# Shaping a nanobody against a DUF306 domain

How does a binder grip a surface built mostly from small, polar side chains? The site on this DUF306 domain-containing protein from Patiriisocius offers strands rich in serine, threonine and asparagine, flanked by loops with a few charged and nonpolar residues. Any polar group covered there gives up water and needs a new partner.

Target: MKKLLLVTALISAVLMTGCNETKKVIETAGTVRLTGNYTVTQITGTPLQSKDMSLSFTALDKMVSGNSGCNTFSGNYSIDVLAISVGQLMATEAYCDEPVMNVERAFMKALKETGSFNIEDNVLSLYSKVDRSVLLKASRK

Starting nanobody: QVQLQESGGGLVQAGGSLRLSCAASGSTSGIESMGWYRQAPGKQREFVAISQGGTTNYAGSVKGRFTISRDNAKNTVYLQMNSLEPEDTAVYYCNVFNRPRFYWGQGTQVTVSA

The predicted pose of the binder on its target:
């Protein structure tokens, strides 16, 4: 009985280690695919202005950063298997005209609401963590 | 890693002028914005001015009196402060965005006497 319990515990530990390694591989692959520089092309529900907006992801330090039209911003992101979360963002505090500021607010809200992503044909899509609707699209540079 | 060194602070009478400088050193390729914030005693840090992508922006309280300028070859940002008022008394901080991070200087004291 003690020897059977030890064998069962060892098998369970090996299986748990295998699942953890697969999760790490999936997260690493997702992080690598995500990494790069993007031009924002769509924010759902908000007409874009004639200002360049950018979004960048780095792998080693898990940073998200960019330009929201008026301000630059930076923060951390995390990936848990296939889910992504954007943490607290720091941004510059310049003031632009209200249509540009409205787009900036929508951009920041889209990042905070993001729960998953996909990349297809060099287009990044960010999806809502609530209903999985498209929040934002960006083209890889 | 970016290091920031502010200079040019000091004591000045109301109506006077000062010019602040902030030099960035270290890994400075890719600096996208340089700017100034300030913190008066007992208050939160507030935005003053920023130079980004060839444009400038100012807080309403300093617009018309302060001018930000930038020497990209030297990775240096300047703040020309004219018509200083006692309310401008604060520690002035340089801020730099070098993607993916913001960097802050140690601050330089500006004191405007009545």
């Amino acid at each position: 009985m003690k020897k059977l319990l030890l064998v069962t515990a060892l098998i369970s530990a090996v299986l748990m280690t295998g699942c953890n390694e697969t999760k790490k591989v999936i997260e690493t692959a997702g992080t690598v695919r995500l990494t790069g520089n993007y031009t924002v092309t769509q924010i759902t529900g908000t007409p874009l202005q004639s200002k360049d907006m950018s979004l960048s992801f780095t792998a080693l330090d898990k940073m998200v950063s960019g330009n929201s039209g008026c301000n630059t911003f930076s923060g951390n992101y995390s990936i848990d298997v296939l889910a992504i979360s954007v943490g607290q963002l720091m941004a510059t505090e310049a003031y632009c005209d209200e249509p540009v500021m409205n787009v900036e607010r929508a951009f920041m809200k889209a990042l905070k609401e993001t729960g998953s992503f996909n990349i297809e044909d060099n287009v990044l899509s960010l999806y809502s963590k609530v209903d999985r609707s498209v929040l934002l699209k960006a083209s890889r540079k | 890693q970016v290091q920031l060194q502010e200079s040019g602070g000091g004591l000045v009478q109301a109506g006077g002028s000062l010019r602040l400088s902030c030099a960035a050193s270290g890994s400075t390729s890719g600096i996208e914005s340089m700017g100034w914030y300030r913190q008066a005693p007992g208050k939160q840090r507030e935005f003053v001015a920023i130079s980004q992508g060839g444009t400038t922006n100012y807080a309403g309280s300093v617009k018309g009196r302060f001018t930000i300028s930038r020497d990209n070859a030297k990775n240096t940002v300047y703040l020309q402060m004219n018509s200083l008022e006692p309310e401008d008394t604060a520690v002035y901080y340089c801020n730099v965005f070098n993607r993916p991070r913001f960097y802050w200087g140690q601050g330089t004291q500006v004191t405007v006497s009545a």

Residues are numbered sequentially along each chain, without an antibody numbering scheme. All structures and outcomes here are computed, and none has been confirmed by experiment.

At the start, the binder's CDR3 lies across the target's strands and reaches its M90 to T92 loop, while CDR2 and framework residues sit near target T92 to Y95. Each round modifies the current lead and is compared with it.

## 1. E32Q+I50K

E32Q+I50K is predicted to boost binding. In CDR2, I50 simply rests against target T92. K50 keeps that contact, reaches A94, and hydrogen bonds to N71, T92 and the backbone of C70. Lysine suits such a spot, with a hydrocarbon stem for packing and an amine for oxygen acceptors.

CDR1 position 32 only grazes target T72, before and after. Elsewhere, binder Y37 gains a hydrogen bond to the target's E93 backbone, while binder R99 loses its hold on target S54 and S56. The lysine is the likelier contributor, though the substitutions are not separated. Both enter the current lead.

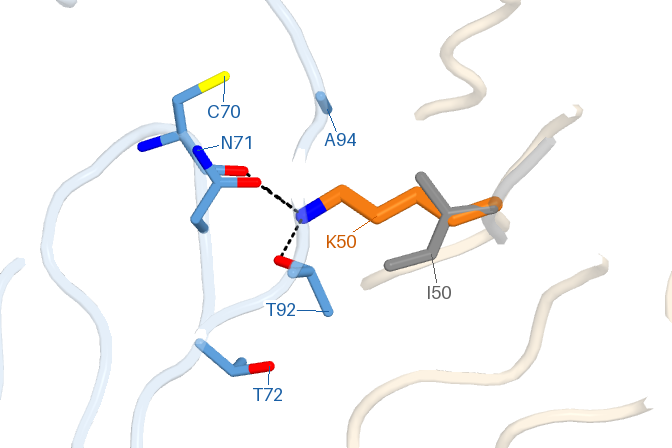
I50K beside target C70, N71, T72, T92 and A94, with the old side chain gray, the new one orange and target residues blue. These views use one predicted model apiece and draw its polar contacts as dashes; the text counts only contacts that most of the models share.

## 2. F102Y

F102Y ranks far worse, and the model cannot place the variant reliably. F102 in CDR3 nestles among target T72, F73, S74, M90, A91 and T92. Tyrosine adds only a hydroxyl, which suggests that this snug site has no room or no partner for it.

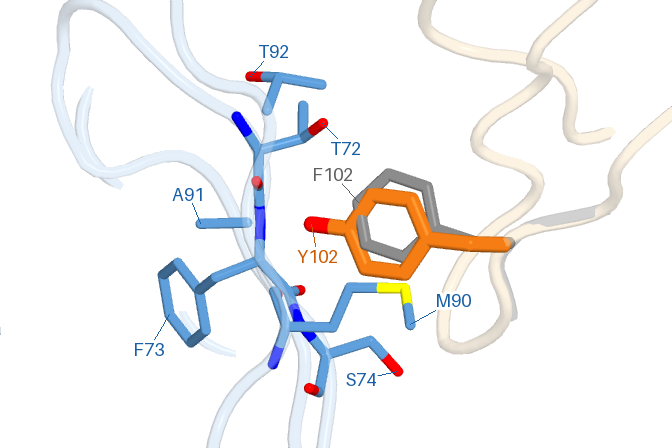
F102Y, overlaid on the lead's pose, among target T72 to S74 and M90 to T92.

## 3. S33G

S33G is expected to hurt greatly and yields no dependable complex. S33 in CDR1 only brushes target T72 and T92, so lost contacts explain little. Glycine may loosen the binder's backbone.

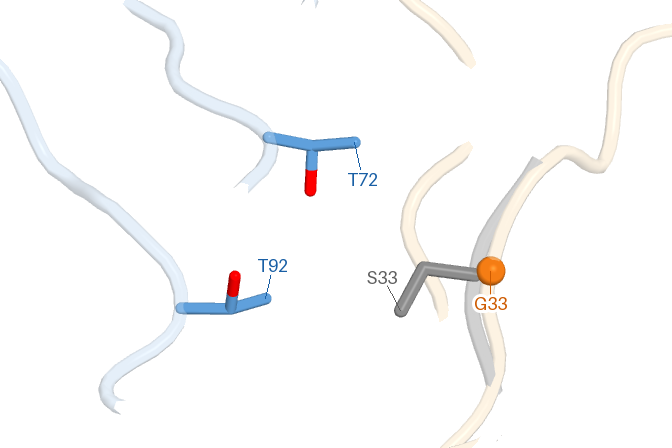
S33G, overlaid on the lead's pose, near target T72 and T92.

## 4. S33Y

With S33Y, predicted binding diminishes sharply and the docking becomes uncertain. A large ring may not fit where serine sits at the edge of contact with target T72 and T92.

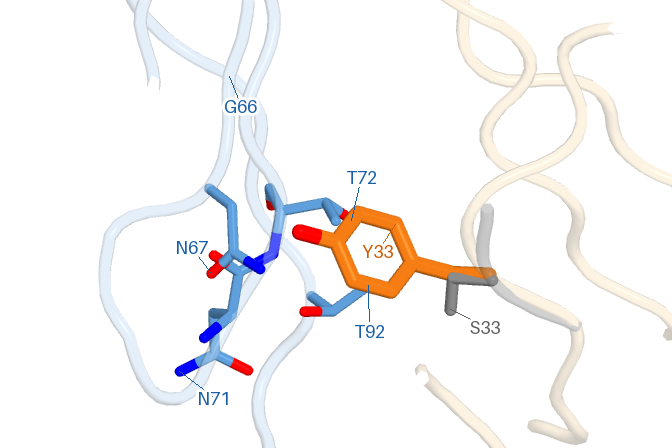
S33Y, overlaid on the lead's pose, near target G66, N67, N71, T72 and T92.

## 5. K50A

K50A ranks far worse, with no trustworthy binding geometry. Alanine's methyl cannot replace this CDR2 lysine's hydrogen bonds to target C70, N71 and T92. That supports a real role for K50, although the substitution removes reach and charge together.

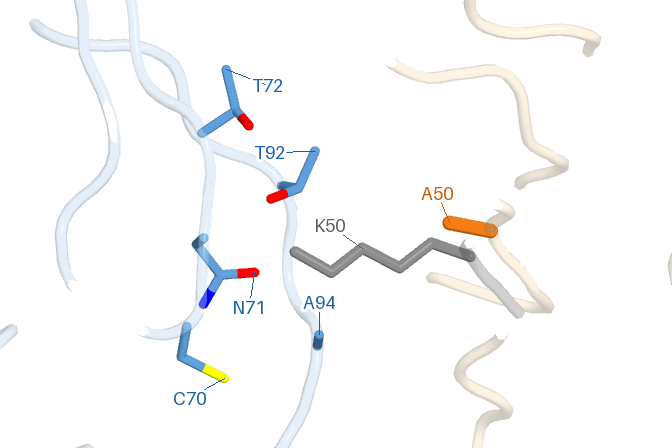
K50A beside target C70, N71, T72, T92 and A94.

## 6. N57Y

N57Y is expected to help. In the current lead, CDR2's N57 packs only against target A94, whereas tyrosine spreads over C70, A94 and C96. Its flat ring probably covers this small nonpolar patch better than a short amide can. In the framework, W104 gains packing on target M90 and Y37 loses packing on target E93. Y57 is carried forward.

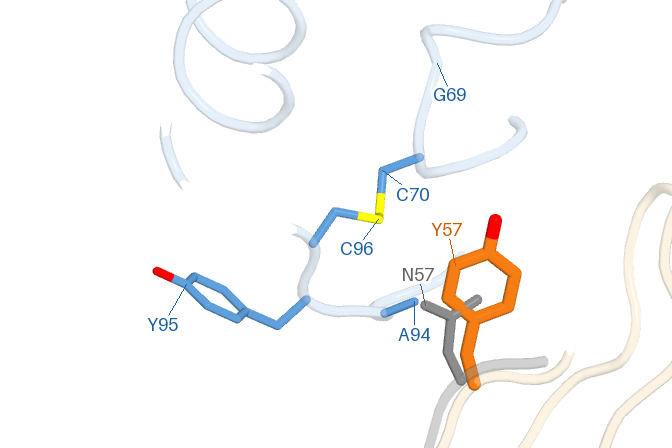
N57Y beside target G69, C70, A94, Y95 and C96.

## 7. F97G

F97G is predicted to diminish binding greatly, leaving the complex ill defined. The CDR3 ring lies on target S65 and T72, showing that polar residues also offer packing surface. Glycine removes that cover and may make the loop floppier.

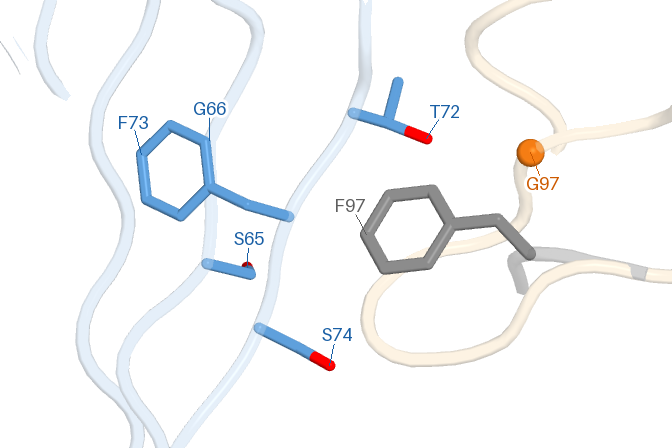
F97G beside target S65, G66, T72, F73 and S74.

## 8. R99Q+R101W

The CDR3 pair R99Q+R101W ranks far worse. R99 only skims target N37, S56 and S65, while Q99 packs on S65 and hydrogen bonds to it. W101 retains packing on target M63 and touches D61, but cannot form arginine's salt bridge with that aspartate. Binder W104 also loses contact with target M90. Covering a carboxylate with a neutral ring is a plausible cost, but neither substitution is tested alone.

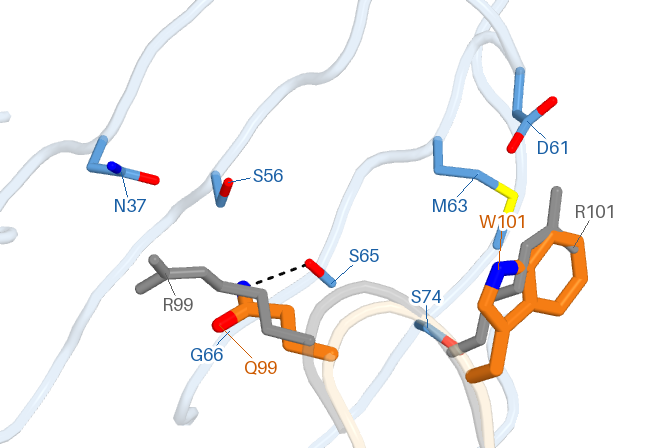
R99Q+R101W near target N37, S56, D61, M63 and S65.

## 9. R99P

R99P leaves predicted binding about the same. Proline keeps only a faint touch on target S65, while binder K50 loses packing on target A94 and binder Y57 on target C70. The arginine thus appears dispensable, which points suspicion in round 8 toward R101W. The current lead keeps R99.

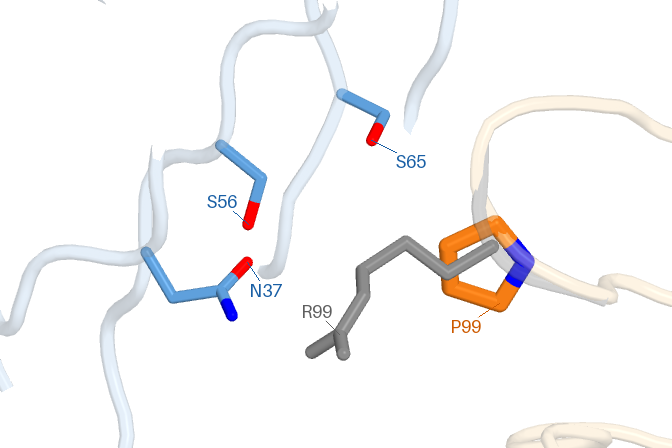
R99P near target N37, S56 and S65.

## 10. Q52R+F97K

Q52R+F97K is expected to hurt badly, and no reliable arrangement emerges. Q52 in CDR2 lightly touches target N67, G69 to T72, and T92. Arginine would add bulk and positive charge near binder K50, while lysine at 97 gives up the ring on target S65 and T72. Either could be responsible.

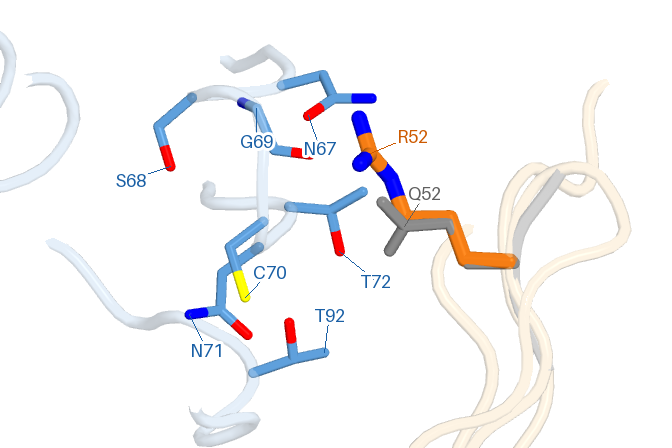
Q52R, overlaid on the lead's pose, near target N67 to T72 and T92.

## 11. Q32M+Y57T

Q32M+Y57T ranks far worse, with the binder's position left in doubt. Q32 hardly meets target T72, whereas Y57 covers target C70, A94 and C96. Threonine is probably too short to span that patch, though methionine may share the blame.

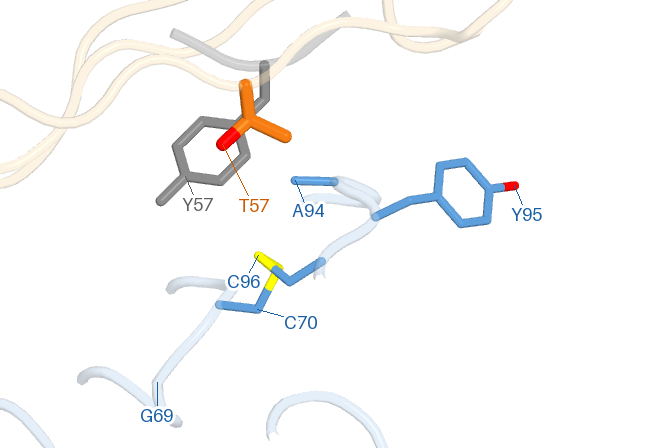
Y57T beside target G69, C70, A94, Y95 and C96.

## 12. F97T

Predicted binding falls steeply with F97T, which again gives no settled complex. Threonine could in principle hydrogen bond to target S65 or T72, but it lacks phenylalanine's breadth. Together with F97G, this suggests that the position needs a broad packing surface.

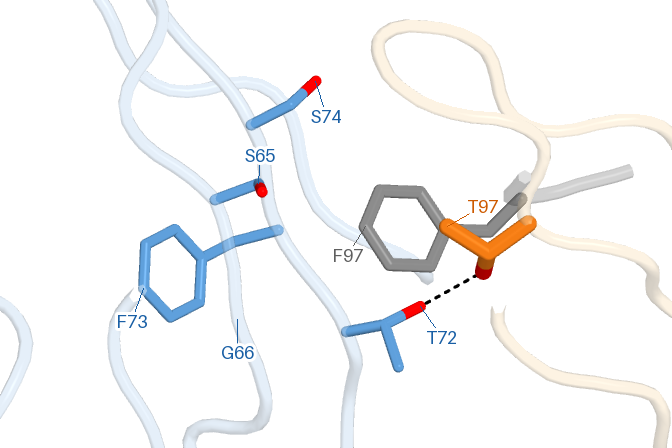
F97T beside target S65, G66, T72, F73 and S74.

## 13. S33L

S33L ranks far worse. Leucine merely grazes target T72 and loses serine's light touch on T92. Binder K50 also loses its hydrogen bond to target N71 and its packing on A94, so the added bulk may disturb a neighbouring anchor.

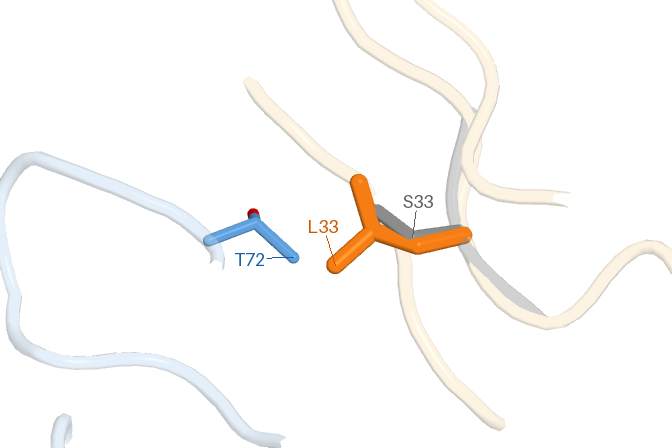
S33L near target T72, with the earlier binder overlaid on the variant's pose.

## 14. S33F

S33F is predicted to diminish binding severely, and its placement is unreliable. Phenylalanine fares like tyrosine, so the phenolic hydroxyl alone cannot explain round 4. With glycine and leucine also disfavored, the space beside target T72 and T92 seems to suit serine's small, polar side chain.

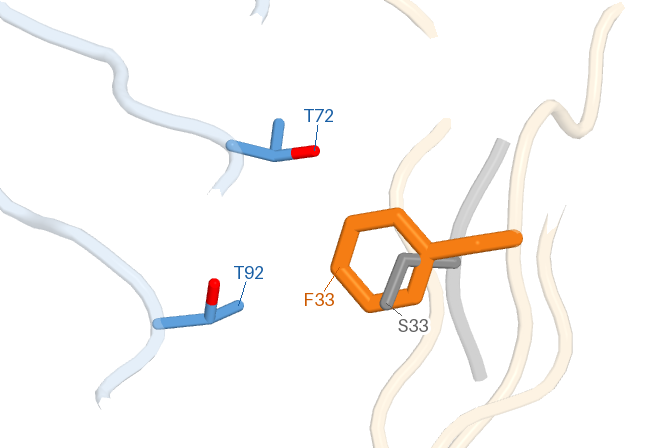
S33F near target T72 and T92.

## 15. N98V

N98V is expected to hurt. Neither residue at this CDR3 position makes a lasting contact with the target, so contacts do not explain the result. A branched valine might alter the loop's shape.

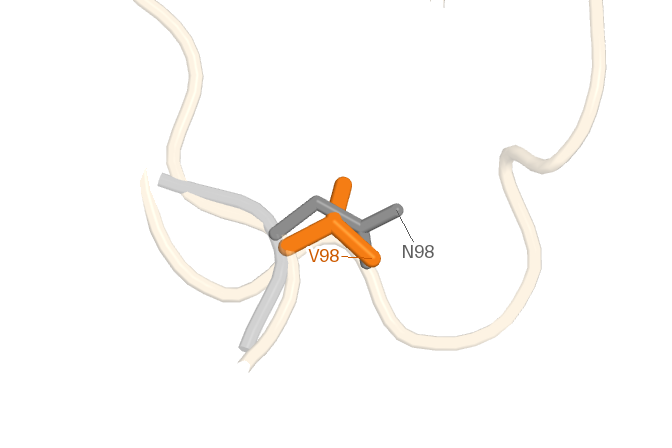
N98V, with no target residue close enough to be drawn.

## 16. Q52D

Q52D is predicted to boost binding. Glutamine's scattered light contacts give way to a hydrogen bond from this CDR2 aspartate to target T72, although binder K50 loses packing on target A94. A short carboxylate is a good acceptor for a threonine hydroxyl, and it may also balance the nearby lysine's charge. D52 joins the current lead.

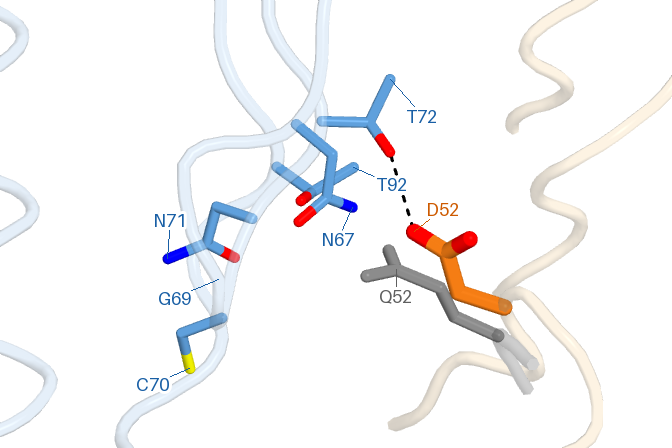
Q52D near target N67, G69, C70, N71, T72 and T92.

## What this target asks of a binder

The best design carries E32Q+I50K+Q52D+N57Y. It ranks far better than the start, and its interface is predicted with confidence.

Final nanobody: QVQLQESGGGLVQAGGSLRLSCAASGSTSGIQSMGWYRQAPGKQREFVAKSDGGTTYYAGSVKGRFTISRDNAKNTVYLQMNSLEPEDTAVYYCNVFNRPRFYWGQGTQVTVSA

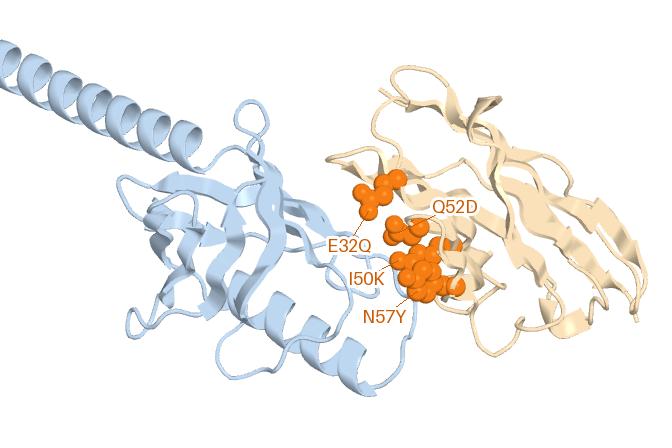
The final complex, with the target pale blue, the binder pale orange and side chains that differ from the start as orange spheres.

The predictions favor aromatic cover combined with well-placed polar groups. On the binder, they favor phenylalanine at 102 between target T72 to S74 and M90 to T92, phenylalanine at 97 over S65 and T72, and tyrosine at 57 across C70, A94 and C96. The preferred polar partners are a long donor, K50, for the target's C70 backbone and T92, and a short acceptor, D52, for T72. R101 probably matters as the countercharge to target D61. Binder Y37, F47 and P100 also make contacts, but are untested.

Binder position 99 tolerates proline. The predictions argue against a hydroxyl on the ring at 102, small side chains at 50 or 97, glycine or bulk at 33, and valine at 98. As S33 and N98 show, a residue can matter while making little or no contact with the target.